# Fitting a nanobody to the protease Prp

How does a binder grip a surface where greasy and charged side chains lie side by side? On the ribosomal processing cysteine protease Prp from Clostridia, the site is a set of strands and adjoining loops where phenylalanine, valine and methionine sit among lysines, arginines and glutamates. Covering nonpolar groups generally pays, while taking water from charges has a cost.

The target sequence: MIKVEFFVDAGDNIRGFSIKGHAEYAEYGRDIVCAAVSAVSQTAVIGLQKLLGKKPEVFQEKGKLVCMLPKDLDGEERKIGEVVFKTMYYGLEAIKNEYEGYLSLIWRRCES

The starting nanobody: EVQLVESGGGLVQAGGSLRLSCVASGITLENDLLAWYRQPPGNERDWVATIFQAYIDYADSVKGRFTVSRDNAKNTLYLQMNSLEPEDTATYYCWDNDADIWGQGTLVTVSS

Predicted complex (target, then binder):
């Protein structure tokens, strides 16, 4: 199972995400669930890297991707980050609905 | 064996300071998303602080009073807590998102 966690603040603004694990969807030599999740998440990271003046913090290795928005973004850049992350979430939600049991989406709230 | 061990908790008067430590064994903390949580007596576990590479964020209730840091050479996560108040009374836990493990917790009691 692939586990996706979105980190949100008290205002429901997405601060970043972590993705870990493996879908193990198919043994026919291709795992289309892993490929779909990778495409959506990598596109989000690329979008943040190209559209923001200050780059996100990113770490990636086999079976793991973590991406966090910089703390010091101005209001415009913070809104760009939110749009990119919401788009990513909606894409992952669609994948989850098609391949239930292979992907979980978790909101982790950072509220005081 | 993989584990996180918190220490540094205790009884302190309001306005005082404590430094919590979280030592990891069996894993390396350097590239992991790490967080401190706390559980006040009879309440749910609340987020306190997150550190991932250069990304650092705090709950509003502790901002300006608490400082999270990491010593990669000692494989240790720290929480410096200043200007402690009675509402800071809780069991404090460190969490490694990547390994999805929690420490056993260290109790902090702030007396008026």

All structures and outcomes here are computed, not measured. Residues are numbered sequentially along each chain, not by an antibody scheme. Each design is compared with the baseline, the best so far.

## A54R and D57Q

In the binder's CDR2 loop, Ala54 touches target Glu57, and Asp57 forms a salt bridge with target Lys71. Would A54R with D57Q be expected to bind less well than the baseline?

Yes, weaker binding is predicted. No reliable pose emerges. Losing the bridge may contribute, but the two swaps cannot be separated.

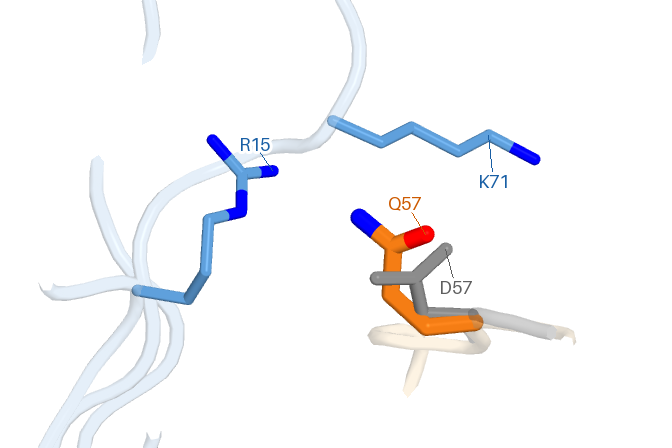
D57Q near target Arg15 and Lys71, with the old side chain gray, the new one orange and target residues blue. Each close-up shows one of several predicted models, with close polar atoms joined by dashes; a bond that most other predictions lack is treated as absent in the text.

## F52L

Binder Phe52, in CDR2, lies across target Glu57, Val58, Phe59, Val66 and Met68. Which way does predicted affinity move with F52L?

Sharply downward, in the prediction. The variant cannot be placed with confidence, but leucine probably covers too little of this broad patch.

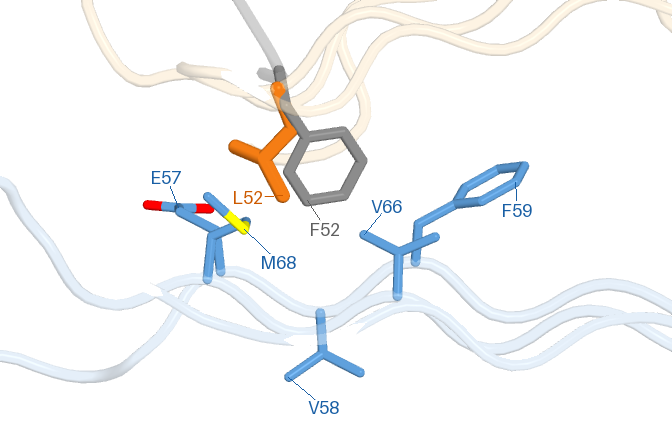
F52L beside target Glu57, Val58, Phe59, Val66 and Met68.

## N31G and F52L

Binder Asn31, in CDR1, leans on target Phe59, as does binder Phe52. Does pairing N31G with F52L gain or lose computed affinity?

It is predicted to lose a great deal, with no dependable pose. F52L alone does likewise, so glycine's own effect is unknown.

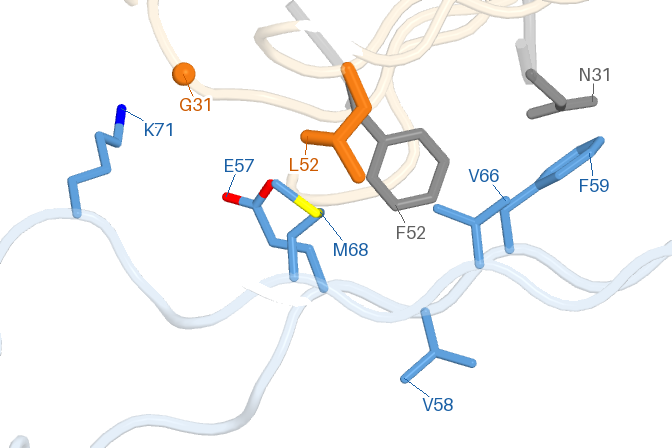
N31G and F52L, with target residues including Phe59, Val66 and Met68.

## D98Q

Binder Asp98, in CDR3, rests against target Lys64 and pairs with its charge. What should D98Q do to target engagement?

Weaker engagement is expected. The geometry is uncertain, but glutamine plausibly gives up the salt bridge without offering anything in exchange.

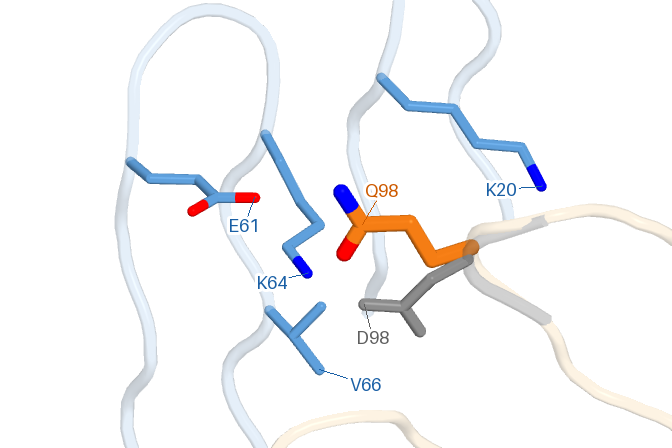
D98Q overlaid on the baseline pose, near target Lys20, Glu61, Lys64 and Val66.

## L33F and D98H

Binder Leu33, in CDR1, nestles against target Phe7, Val66 and Met68, while binder Asp98 pairs with target Lys64. Would L33F with D98H hurt binding?

Yes, it is predicted to hurt badly. Without a trustworthy pose, crowding by phenylalanine and loss of the charge pair both remain candidates.

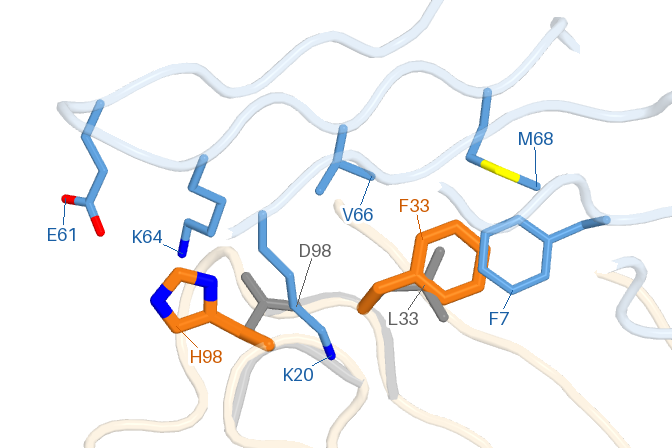
L33F and D98H overlaid on the baseline pose, near target Phe7, Lys64, Val66 and Met68.

## Q53E

Binder Gln53, in CDR2, touches target Glu57 and hydrogen-bonds to the backbone of target Val58. Is it true that Q53E would favor binding?

No, modelled binding is strongly disfavored, and the pose is unresolved. The likely trouble is a negative charge placed beside target Glu57.

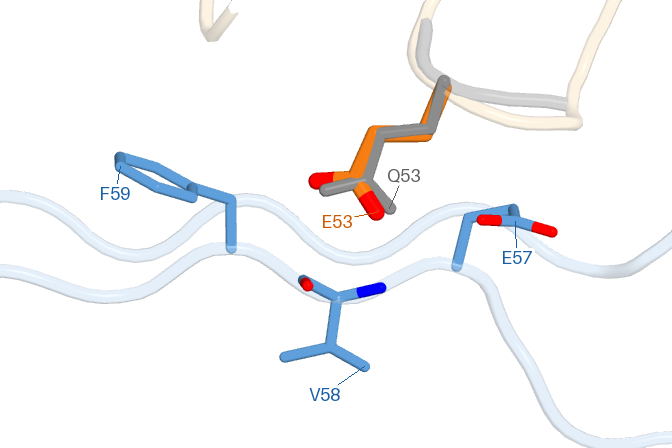
Q53E overlaid on the baseline pose, near target Glu57, Val58 and Phe59.

## F52W

Binder Phe52 covers the target patch around Phe59, Val66 and Met68. Should we expect F52W to bind less well?

Yes, far weaker binding is expected. No convincing pose appears, though with leucine also losing, the space seems suited to phenylalanine's size and shape.

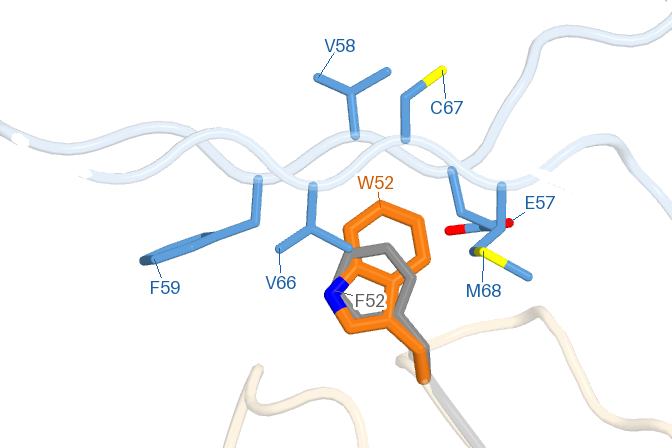
F52W overlaid on the baseline pose, with target residues including Phe59, Val66 and Met68.

## D57K

Binder Asp57 pairs with target Lys71. Where does modelled affinity go with D57K?

Predicted affinity falls steeply. The new contacts are uncertain, but reversing the charge probably turns attraction to that lysine into repulsion.

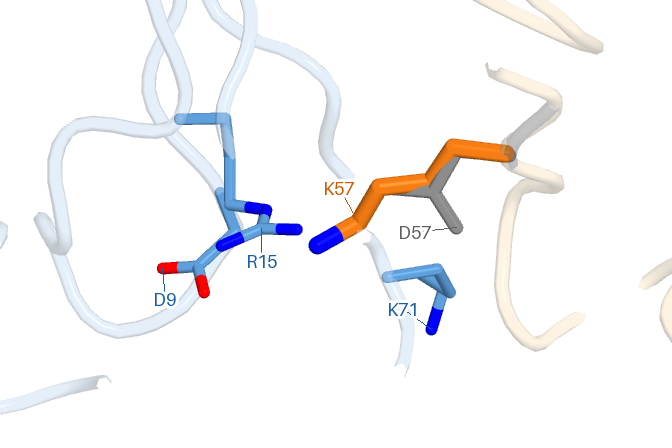
D57K overlaid on the baseline pose, near target Asp9, Arg15 and Lys71.

## I56L

Binder Ile56, in CDR2, only grazes target Lys71. Does I56L gain or lose computed affinity?

It gains predicted affinity and joins the baseline. Leucine grazes the same residue, so the contacts do not explain the gain.

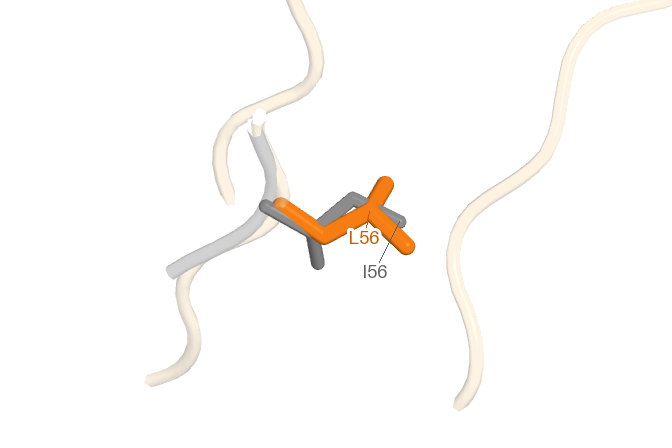
I56L, with no target residue close enough to draw.

## N31T and D98E

Binder Asn31 touches target Phe59, and binder Asp98 bridges to target Lys64. What follows for engagement from N31T with D98E?

Much weaker engagement is predicted. Both contacts survive, and backbone hydrogen bonds appear to target Lys64 and Lys20. However, binder Glu98 lies close to target Glu61. That repulsion may outweigh the additions, although neither swap is tested alone.

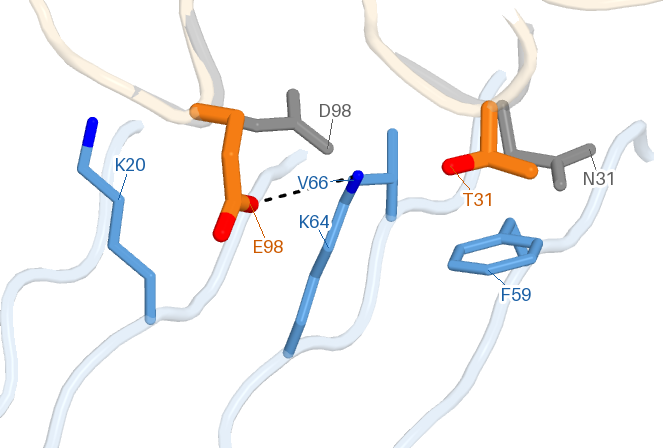
N31T and D98E near target Lys20, Phe59, Lys64 and Val66.

## D57S and D98F

Binder Asp57 and Asp98 form salt bridges with target Lys71 and Lys64, respectively. Would D57S with D98F hurt the binder's grip?

No, it is predicted to help, and both swaps join I56L in the baseline. Binder Ser57 hydrogen-bonds to the backbone of target Cys110. Binder Phe98 lies against target Phe59, Lys64, Leu65 and Val66, with a backbone hydrogen bond to target Lys20.

Elsewhere, binder Tyr37 gains a hydrogen bond to target Arg108 and binder Tyr55 bonds to target Cys110 and Glu111, while binder Asp32 loses its bridge to target Lys64. Added nonpolar burial and hydrogen bonding plausibly repay the lost charge pairs, but credit belongs to the swaps jointly.

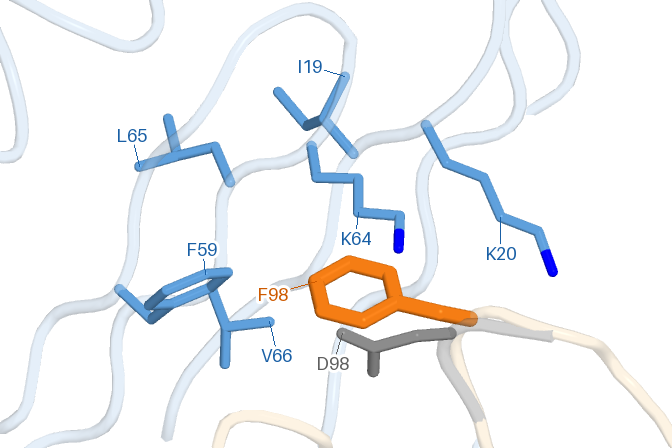
D98F among target Ile19, Lys20, Phe59, Lys64, Leu65 and Val66.

## F52L revisited

Binder Phe52 still spans target Glu57, Val58, Phe59, Val66 and Met68. Is it true that F52L would favor binding in this setting?

No, it disfavors computed binding. Leucine reaches only target Glu57 and Val66, supporting the idea that the ring supplies needed coverage.

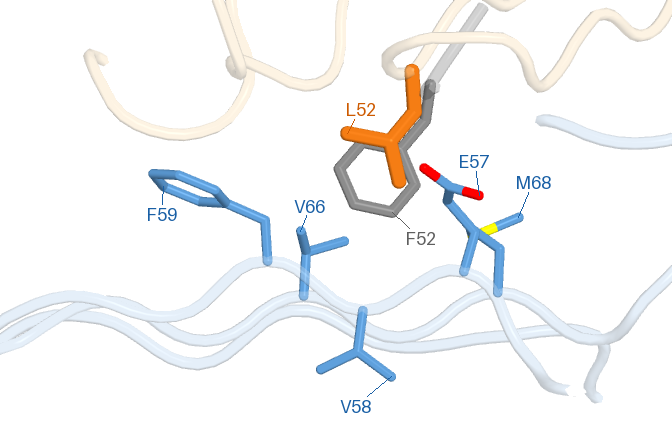
F52L against target Glu57, Val58, Phe59, Val66 and Met68.

## L56F and S57N

Binder Leu56 brushes target Lys71, and binder Ser57 bonds to the backbone of target Cys110. Would L56F with S57N be expected to bind less well?

Yes, poorer binding is predicted. Binder Phe56 remains peripheral, while binder Asn57 bonds to target Glu111 instead. Binder Tyr55 and Tyr58 lose hydrogen bonds to target Cys110 and Ser112, suggesting that the pair disturbs the fit along the target's tail.

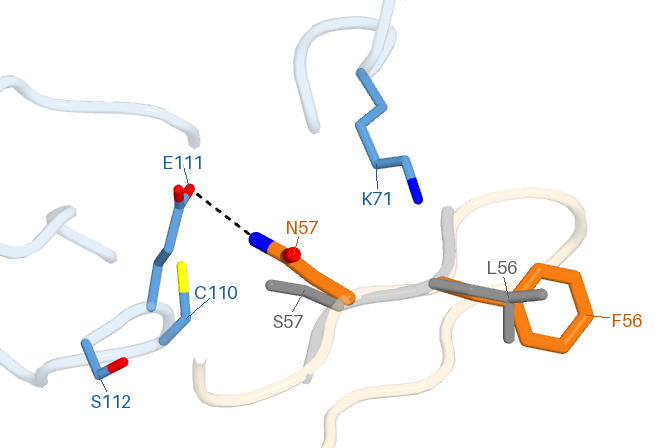
L56F and S57N near target Lys71, Cys110, Glu111 and Ser112.

## W95K

Binder Trp95, in CDR3, contacts target Glu5, Phe7 and Arg108. In which direction does W95K move modelled affinity?

Far downward, by prediction. Lysine keeps only the contact with target Arg108, bringing two positive charges together. Repulsion and lost aromatic surface probably both matter.

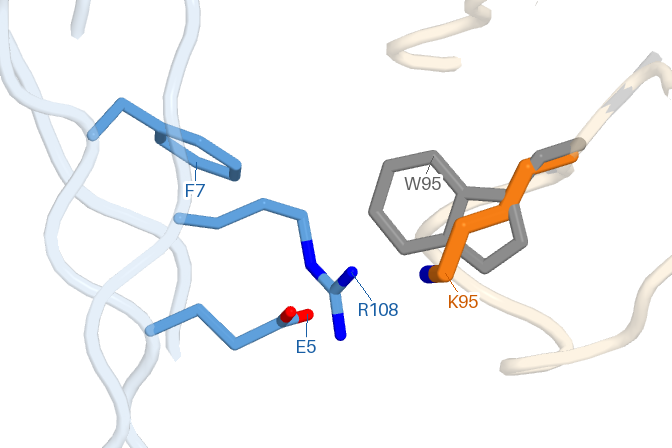
W95K beside target Glu5, Phe7 and Arg108.

## L33I and Y55N

Binder Leu33 now touches target Phe7 and Met68. Binder Tyr55, in CDR2, lies against target Met68, Lys71 and Glu111, hydrogen-bonding to that glutamate and the target's Cys110 backbone. Does L33I with Y55N gain or lose computed affinity?

It loses predicted affinity. Isoleucine keeps leucine's partners and adds target Val66. Asparagine finds backbone hydrogen bonds with target Glu57 and Leu69 but leaves Met68, Cys110 and Glu111. Losing tyrosine's reach is a plausible cause, though not an isolated one.

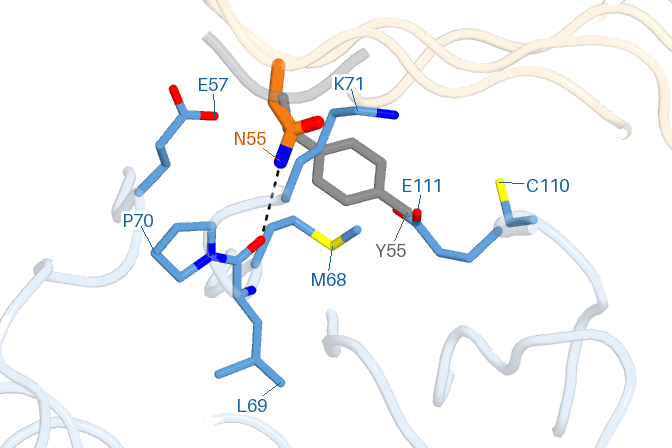
Y55N with target residues including Glu57, Met68, Leu69, Lys71 and Glu111.

## S57L and A99S

Binder Ser57 bonds to the target's Cys110 backbone, while binder Ala99, in CDR3, scarcely meets target Lys20. What should S57L with A99S do to engagement?

Far weaker engagement is expected. Leucine touches target Cys110 without the hydrogen bond, binder Tyr55 loses its bond there too, and binder Ser99 has no consistent partner. A greasy side chain may disrupt this polar corner, though A99S could contribute.

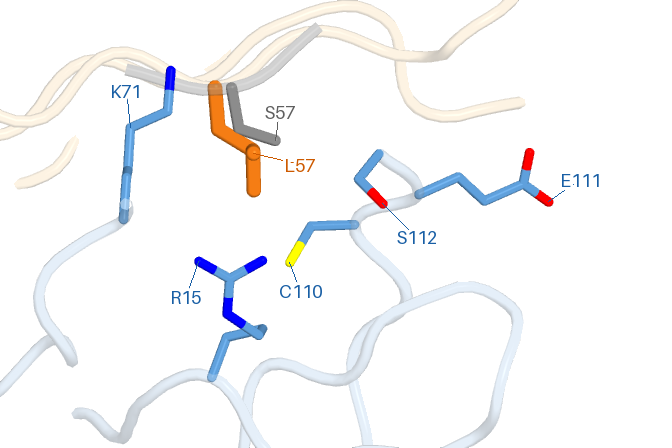
S57L near target Arg15, Lys71, Cys110, Glu111 and Ser112.

## Q53N

Binder Gln53 touches target Glu57 and bonds to the backbone of target Val58. Would Q53N hurt binding?

No, it is predicted to help, and it enters the baseline. Asparagine keeps the touch but drops the hydrogen bond. Farther away, binder Thr50 replaces Tyr55 and Ser57 in bonding to the target's Cys110 backbone, binder Tyr37 shifts from target Arg108 to the Arg109 backbone, and binder Trp47 reaches target Ser112. The shorter amide may let the interface settle differently; its own contacts do not explain the gain.

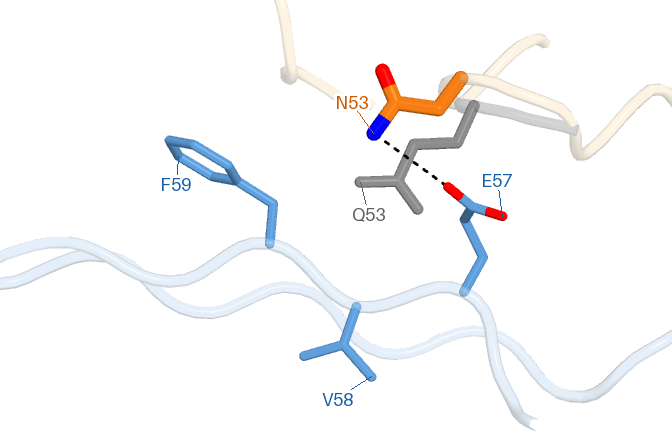
Q53N beside target Glu57, Val58 and Phe59.

## What this target wants

The best design carries Q53N, I56L, D57S and D98F. It is predicted to bind far better than the start, with a confidently modelled interface.

Its sequence: EVQLVESGGGLVQAGGSLRLSCVASGITLENDLLAWYRQPPGNERDWVATIFNAYLSYADSVKGRFTVSRDNAKNTLYLQMNSLEPEDTATYYCWDNFADIWGQGTLVTVSS

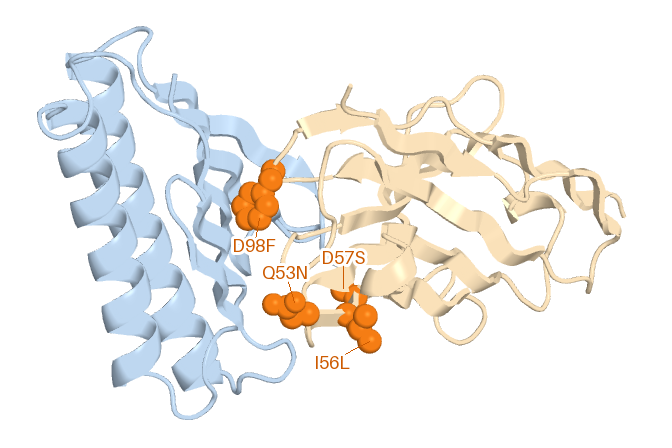
The whole final complex, with the target pale blue, the binder pale orange and the side chains changed from the start as orange spheres.

The predictions favor a fitted nonpolar core. Binder Phe52 and Phe98 share target Phe59 and Val66, binder Leu33 meets target Phe7, Val66 and Met68, and binder Trp95 covers target Phe7 and Arg108. Single swaps support phenylalanine at binder position 52 and tryptophan at 95 most directly.

Around that core, they favor compact, neutral polar side chains at binder positions 53 and 57, tyrosine at 55 and, for unclear reasons, leucine at 56. The binder's framework Tyr37 and Trp47 line the target's tail.

They discourage shrinking or enlarging binder Phe52 and placing like charges beside target Glu57, Lys71, Arg108 or possibly Glu61. Salt bridges appear expendable when new packing and hydrogen bonds take their place.